Mutational analysis of an antibody Fv modelled against a GTP cyclohydrolase

The site on the GTP cyclohydrolase of Cohnella candidum posed a problem of mixed chemistry. A short helix displayed glutamines, a glutamate and a histidine beside a small nonpolar patch, while the neighbouring loops exposed backbone groups and basic side chains. A binder had to cover the nonpolar surface while finding partners for the polar groups it buried. The binding outcomes given here rested on scoring the interfaces of predicted structures, so both structures and outcomes were computed rather than measured.

Target sequence (possibly one domain of the enzyme): MFVISLKYKVPIQQVEHHLEAHRAFLEKYYANGHFLLSGRKVPRTGGLIVASGSDRDEIERIIAQDPFYVHQIADYEVTEFEPTQWDVRLDSMINSKE

Starting Fv: VH: EVQLQESGAELMKPGASVKISCKATGYTFTDYGMEWIKQRPGHSLEWIGEINPADGQTYYNEKVKGKVTFTADASSNTAYMQLSSLTSEDSAVYYCARLSSSGDYWGQGTTLTVSS VL: DIELTQSPATLSVTPGDSVSLSCRASQSIGRDLHWYQQKSHESPRLLIKYASQLASGIPSRFSGSGSGTDFTLSINSVETEDFGVYFCQQDYNFLLTFGGGTKLDIK

Predicted structure:
Amino acid sequence: MFVISLKYKVPIQQVEHHLEAHRAFLEKYYANGHFLLSGRKVPRTGGLIVASGSDRDEIERIIAQDPFYVHQIADYEVTEFEPTQWDVRLDSMINSKE
Amino acid sequence: EVQLQESGAELMKPGASVKISCKATGYTFTDYGMEWIKQRPGHSLEWIGEINPADGQTYYNEKVKGKVTFTADASSNTAYMQLSSLTSEDSAVYYCARLSSSGDYWGQGTTLTVSS
Amino acid sequence: DIELTQSPATLSVTPGDSVSLSCRASQSIGRDLHWYQQKSHESPRLLIKYASQLASGIPSRFSGSGSGTDFTLSINSVETEDFGVYFCQQDYNFLLTFGGGTKLDIK
Repeated sequence: MFVISLKYKVPIQQVEHHLEAHRAFLEKYYANGHFLLSGRKVPRTGGLIVASGSDRDEIERIIAQDPFYVHQIADYEVTEFEPTQWDVRLDSMINSKE
Repeated sequence: EVQLQESGAELMKPGASVKISCKATGYTFTDYGMEWIKQRPGHSLEWIGEINPADGQTYYNEKVKGKVTFTADASSNTAYMQLSSLTSEDSAVYYCARLSSSGDYWGQGTTLTVSS
Repeated sequence: DIELTQSPATLSVTPGDSVSLSCRASQSIGRDLHWYQQKSHESPRLLIKYASQLASGIPSRFSGSGSGTDFTLSINSVETEDFGVYFCQQDYNFLLTFGGGTKLDIK
């Protein structure tokens, strides 16, 4: 699994400008099962995306499609981790194929 | 219900400094950027820059680099703009604004007059 | 800087007339152009976002069109409350710029 951390590098008004397109990108990758959840950092300095899989090159290709990446809105940090403990409510997500 | 309340009019001498405040109510102050905009009499609007109240990150129009400093105080929901080394070119109305894809909100404007 | 050139500088009309205001960008900005109204001694108010989208609470007599470098604000059947100055503004990049304004005056 991956944690994708976004740090904004432009004024918030530019983030707002691209936000609708970014949300459409997220919906696409939720629908195809790559993204599990995402949200705004608190305080609002960036965002976070939790993604399934173990293929880092695929995650990098997905990030390249993000309007926030294309328009240089944020810097991305990708951390891969292997889940070893979780709440039972997440069993189907953690044990899903691929 | 979103309101931006600016500090009152200022009459200043050349070479002085002034600090204009913008108090935000009706929304979570740290969720949005605060823009500062200058309008001289008979001129258009000029974007000065933005502060992100969440972390204090600032962006300035290059034309005002060294003239202007933004700060924000999350405990009082107030953004500040300090102008230094005032000249007659700094005489203007200064707006704080929250500009986003969902709408715009503007302060009432702060009139700054710099005269000898 | 992306320069926005508005024309005409002043437009004198009678209430009930229909008018068009022009804004030209110094480079292509897609649809990243917004229109504001400013009445005397008031703050600006957003009218049109993204070239053609009517802002919340704005009467349908206002409309916008254009893309790239040429943009138009149209007012169908001007009302007395519409007199004031109209500005275009771009956010194609984060250095926001505004046009010089068009003053809409009563004839």

Binder residues are marked HC (heavy chain) or LC (light chain) and numbered sequentially along each chain; unmarked residues belong to the target. In the starting model, CDR-H2 lay against the K9–P11 loop, the helical residues I12 and Q13, and the P43–T45 loop. CDR-H1 reached R40 and R44, CDR-H3 met E16, and the light chain covered P11, Q13, Q14 and H17. Each variant was made from, and compared with, the best design up to that point, termed the reference.

1. HC Y59M was expected to be a weaker binder than the starting design. The CDR-H2 tyrosine had rested against K9, V10 and P11 and hydrogen-bonded to the backbone of K9 and V10. With methionine, the complex could not be modelled with confidence. A flexible thioether offers neither a flat ring to lay against proline nor a hydroxyl, and either loss may have mattered. The tyrosine was retained.

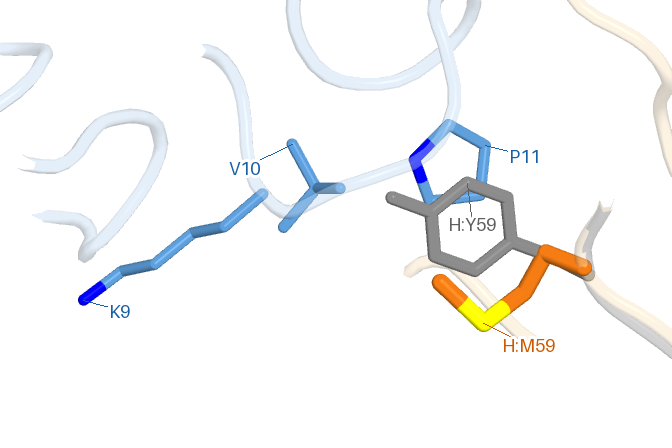
HC Y59M is shown beside K9, V10 and P11, with the old side chain in gray, the new one in orange and target residues in blue. Throughout, dashed lines are the polar contacts of just the one model drawn; some don't hold up in repeat predictions, and the text doesn't count them.

2. LC N93H left predicted binding essentially unchanged. The CDR-L3 asparagine had formed a main-chain hydrogen bond to Q14, whereas histidine only grazed that residue. This bond therefore seemed to contribute little. The mutation was not adopted.

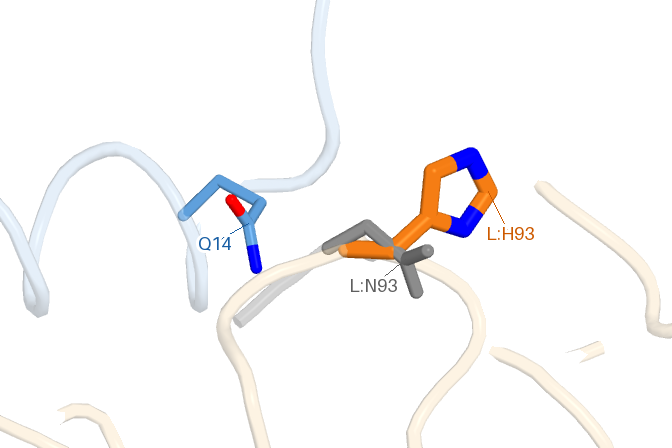
LC N93H is shown with target Q14.

3. LC Y50N gave a variant that was expected to bind more strongly. The CDR-L2 tyrosine had both packed against H17 and hydrogen-bonded to it, while the shorter asparagine scarcely reached it. Elsewhere, HC Y32 came to rest against E16, HC S101 gained a main-chain hydrogen bond to E16, and HC Y59 lost contact with K9. Removing the ring may have let the helix settle closer to the heavy chain. This variant became the reference.

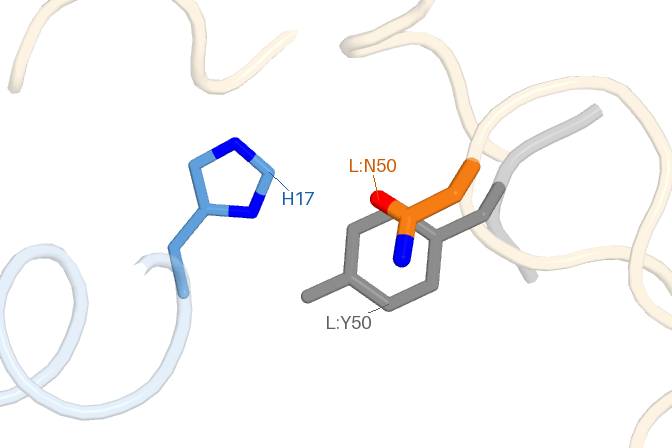
LC Y50N is shown with target H17.

4. HC N52Y/LC Y92Q was expected to be a far weaker binder. HC N52, in CDR-H2, had packed against I12 and hydrogen-bonded to the R44 backbone, linking two parts of the site, whereas LC Y92, in CDR-L3, had only brushed Q14. No reliable binding mode emerged for the variant. A large ring could plausibly have crowded the space between I12 and R44, but the two mutations could not be judged separately. Both were discarded.

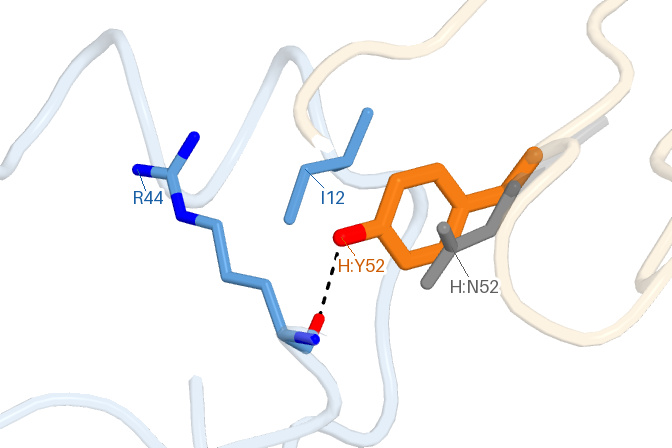
HC N52Y is shown with target I12 and R44.

5. With HC A54V/S101I, weaker binding was predicted. In CDR-H2, HC A54 had contacted P43 and R44, but valine kept only P43. In CDR-H3, isoleucine preserved the main-chain hydrogen bond of HC S101 to E16 and added packing against L19 and E20, at the cost of the hydroxyl's bond to E16. HC D31 formed a salt bridge to R40 that the reference lacked, while HC N52 lost its bond to the R44 backbone and HC D55 left T45. The branched valine may have displaced that loop, although the isoleucine could also have been responsible. The reference was kept.

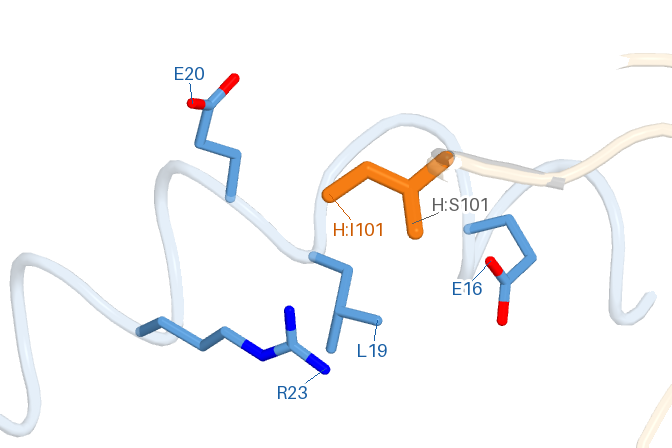
HC S101I is shown with target E16, L19, E20 and R23.

6. LC Y92L was expected to be a weaker binder. Tyrosine and leucine alike made only marginal contact with Q14, so direct interactions did not explain the result. HC Y59 regained K9 and HC Y32 lost E16, partly undoing the changes seen in variant 3 and suggesting a small shift in docking. The tyrosine stayed.

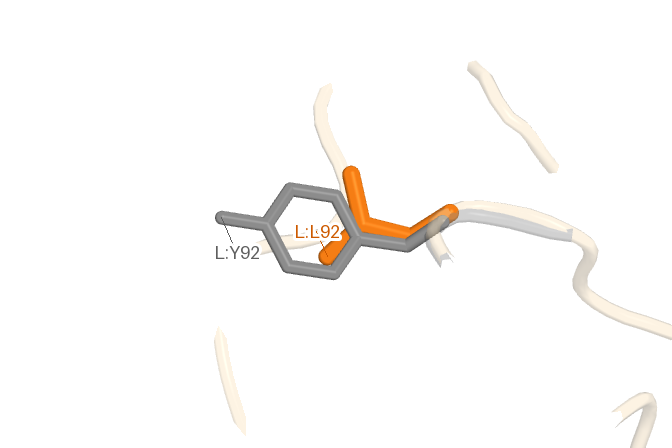
LC Y92L is shown in close-up, with no target residue near enough to be drawn.

7. HC S100P was expected to bind about as well as the reference. The CDR-H3 serine had packed against E16, but proline made no consistent contact with the target. The adjacent HC S101 exchanged its hydrogen bonds to E16 for packing against E16 and H17. The loop thus appeared to have more than one acceptable way of meeting the helix. The mutation was not carried forward.

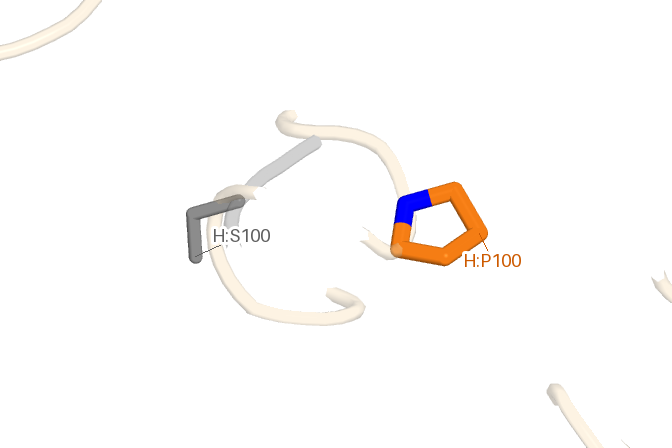
HC S100P is shown with the old binder laid onto the new pose and no target residue near enough to be drawn.

8. For HC A54G, the expectation was a stronger binder. Alanine had packed against P43 and R44, whereas glycine lay just within reach of P43. No new contact accounted for the gain. Glycine permits backbone angles that other residues disfavor, and it may have relaxed the CDR-H2 turn or eased a tight approach to the target loop. This variant became the reference.

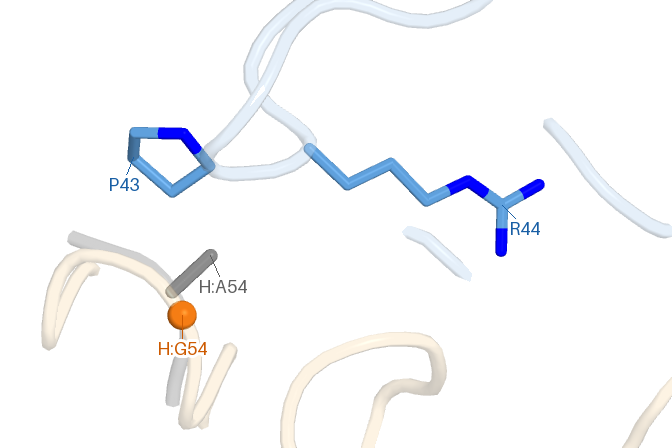
HC A54G is shown with target P43 and R44.

9. HC Y59R/LC Y92F was expected to be a much weaker binder. HC Y59 had been packing against V10 and P11, with LC Y92 still at the fringe of Q14, and the variant could not be placed confidently on the target. Arginine would put a flexible, charged group on a nonpolar patch next to K9. Together with variant 1, this suggested a need for the ring at HC 59, though a contribution from LC Y92F could not be excluded. Neither mutation was kept.

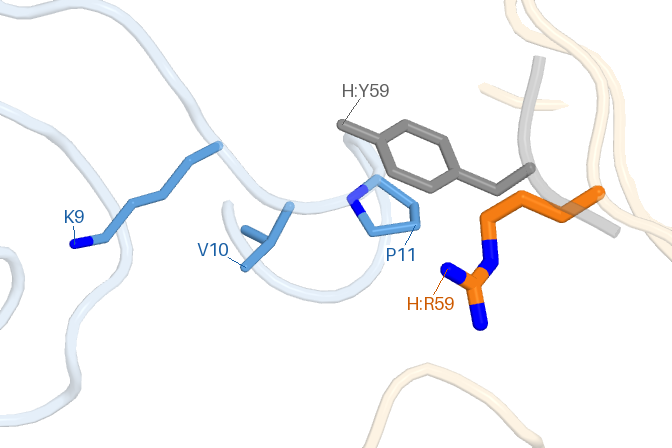
HC Y59R is shown with target K9, V10 and P11.

10. HC Y32R weakened predicted binding. In the reference, this CDR-H1 tyrosine lay in light contact with I12, E16 and R44. Arginine formed a salt bridge with E16 but brought its positive charge close to R40 and R44, and HC S101 lost its main-chain bond to E16. Repulsion and the lost bond probably outweighed the new ion pair. The reference was unchanged.

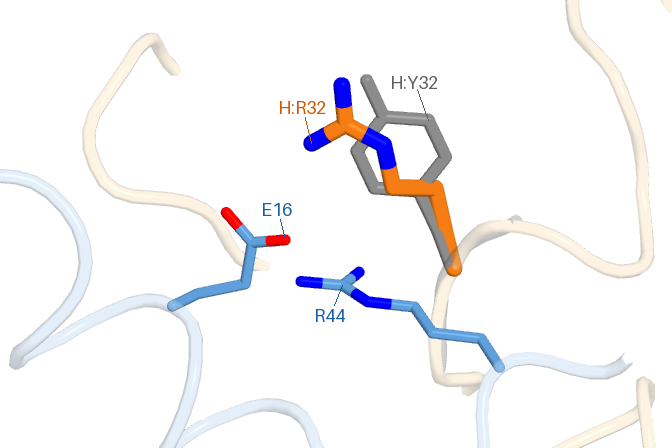
HC Y32R is shown with target E16 and R44.

11. HC G54Y/S101T was expected to bind far more weakly. Glycine had sat at the edge of P43, and serine had bonded to E16 through both main chain and side chain. The variant yielded no trustworthy model of the complex. Threonine retains a hydroxyl, making the bulky tyrosine the likelier cause, consistent with the gain from glycine at HC 54. As in variant 5, however, both positions had changed at once. The pair was dropped.

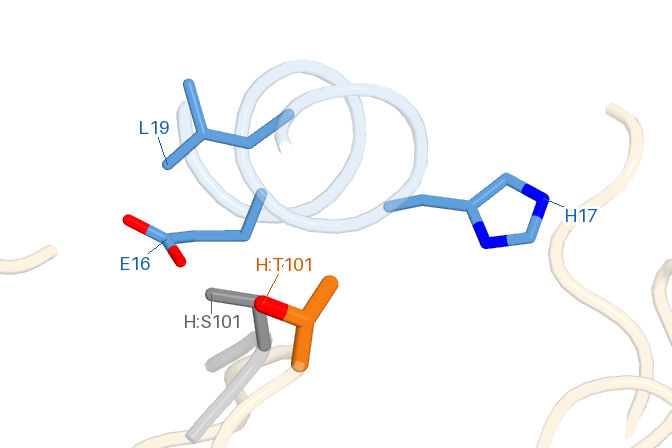
HC S101T is shown with target E16, H17 and L19.

12. LC L96R was expected to be a much weaker binder. The CDR-L3 leucine had packed against Q13, and arginine kept that contact while adding a hydrogen bond. LC D91, however, lost both its packing and its hydrogen bond with H17, and HC Y59 regained K9. This position usually lies close to where the two variable domains meet, and burying a long, charged side chain there may have cost more than the bond returned. Leucine was retained.

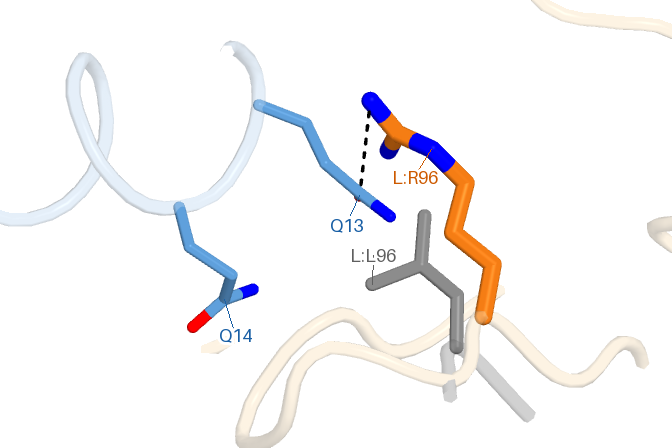
LC L96R is shown with target Q13 and Q14.

13. LC F94Y/L96Q likewise led to a large drop in predicted binding. In CDR-L3, tyrosine preserved the packing of LC F94 against P11 and Q14 but lost its main-chain bond to Q13, while glutamine at LC 96 still contacted Q13. LC D91 gained packing and a hydrogen bond with Q13 and gave up its bond to H17, and HC Y59 again touched K9. Both mutations added polarity to a nonpolar surface, a plausible penalty that could not be assigned to either alone. Neither was adopted.

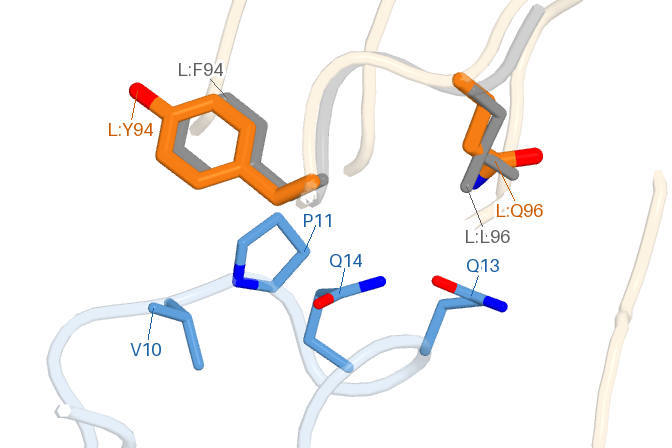
LC F94Y/L96Q is shown with target V10, P11, Q13 and Q14.

14. HC N52E was expected to be a weaker binder. Glutamate kept the packing against I12 but hydrogen-bonded to the I12 backbone instead of that of R44. Unlike asparagine, a carboxylate cannot donate a hydrogen bond, and it added negative charge near HC E50 and HC D55. The compact, neutral amide seemed better suited to linking helix and loop, and it was kept.

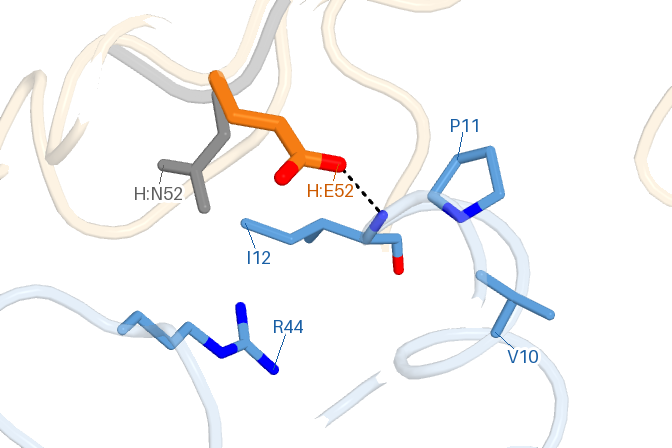
HC N52E is shown with target V10, P11, I12 and R44.

15. HC L99F/LC D91H was expected to be a stronger binder. In CDR-H3, phenylalanine, like leucine before it, only skimmed Q13 and E16. In CDR-L3, histidine maintained the main-chain bond of LC D91 to Q14 and its packing against H17, but not the hydrogen bond to H17. Losing that bond was therefore unlikely to be the whole explanation for variants 12 and 13. Removal of a partly buried charge or better packing between the loops may have helped, but the contacts did not show why, and neither mutation was tested alone. Both were carried forward.

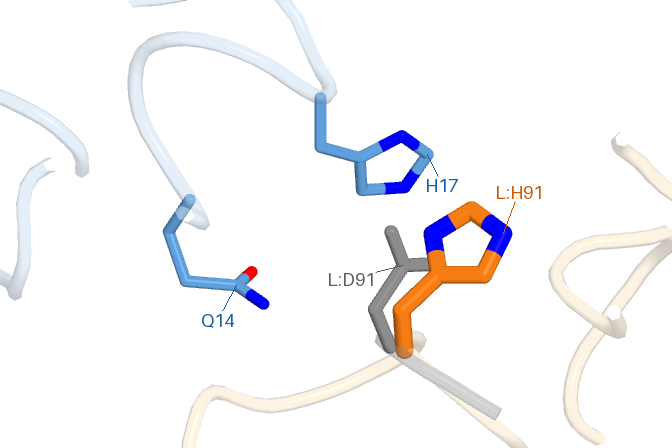
LC D91H is shown with target Q14 and H17.

Variant 15 was the best design overall, carrying HC A54G/L99F and LC Y50N/D91H. Its interface was modelled with confidence, and it was expected to be a far stronger binder than the starting Fv.

Final Fv: VH: EVQLQESGAELMKPGASVKISCKATGYTFTDYGMEWIKQRPGHSLEWIGEINPGDGQTYYNEKVKGKVTFTADASSNTAYMQLSSLTSEDSAVYYCARFSSSGDYWGQGTTLTVSS VL: DIELTQSPATLSVTPGDSVSLSCRASQSIGRDLHWYQQKSHESPRLLIKNASQLASGIPSRFSGSGSGTDFTLSINSVETEDFGVYFCQQHYNFLLTFGGGTKLDIK

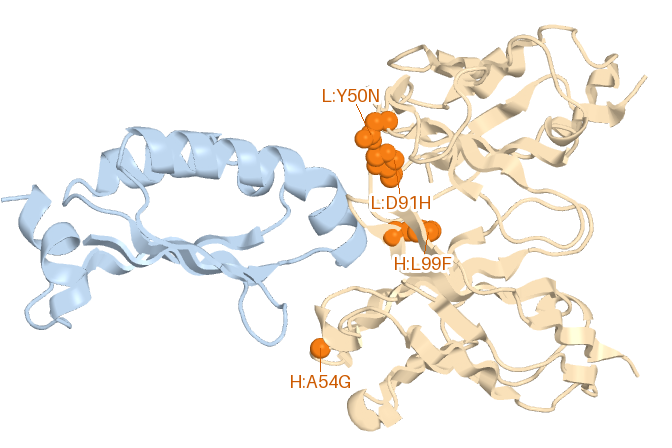
The final complex is shown with the target in pale blue, the binder in pale orange and side chains that differ from the start as orange spheres.

Taken together, the predictions favored aromatic cover for V10 and P11 from HC Y59 and LC F94, a nonpolar leucine at LC 96 against Q13, and a small amide at HC 52 linking I12 to the R44 backbone. They favored minimal bulk at HC 54, asparagine over tyrosine at LC 50, tyrosine over leucine at LC 92, and the pairing of HC F99 with LC H91. E16 was met by the uncharged HC Y32, S100 and S101, with some latitude at HC 100; LC 93 also tolerated a change. HC E50 bonded to the I12 and Q13 backbone, HC E35 packed on Q13 and LC D32 bonded to H17, although these were never varied. The predictions disfavored added positive charge near R40 and R44, polar or charged groups at LC 96 and, less certainly, larger side chains facing the P43–T45 loop, even where such changes brought a new contact.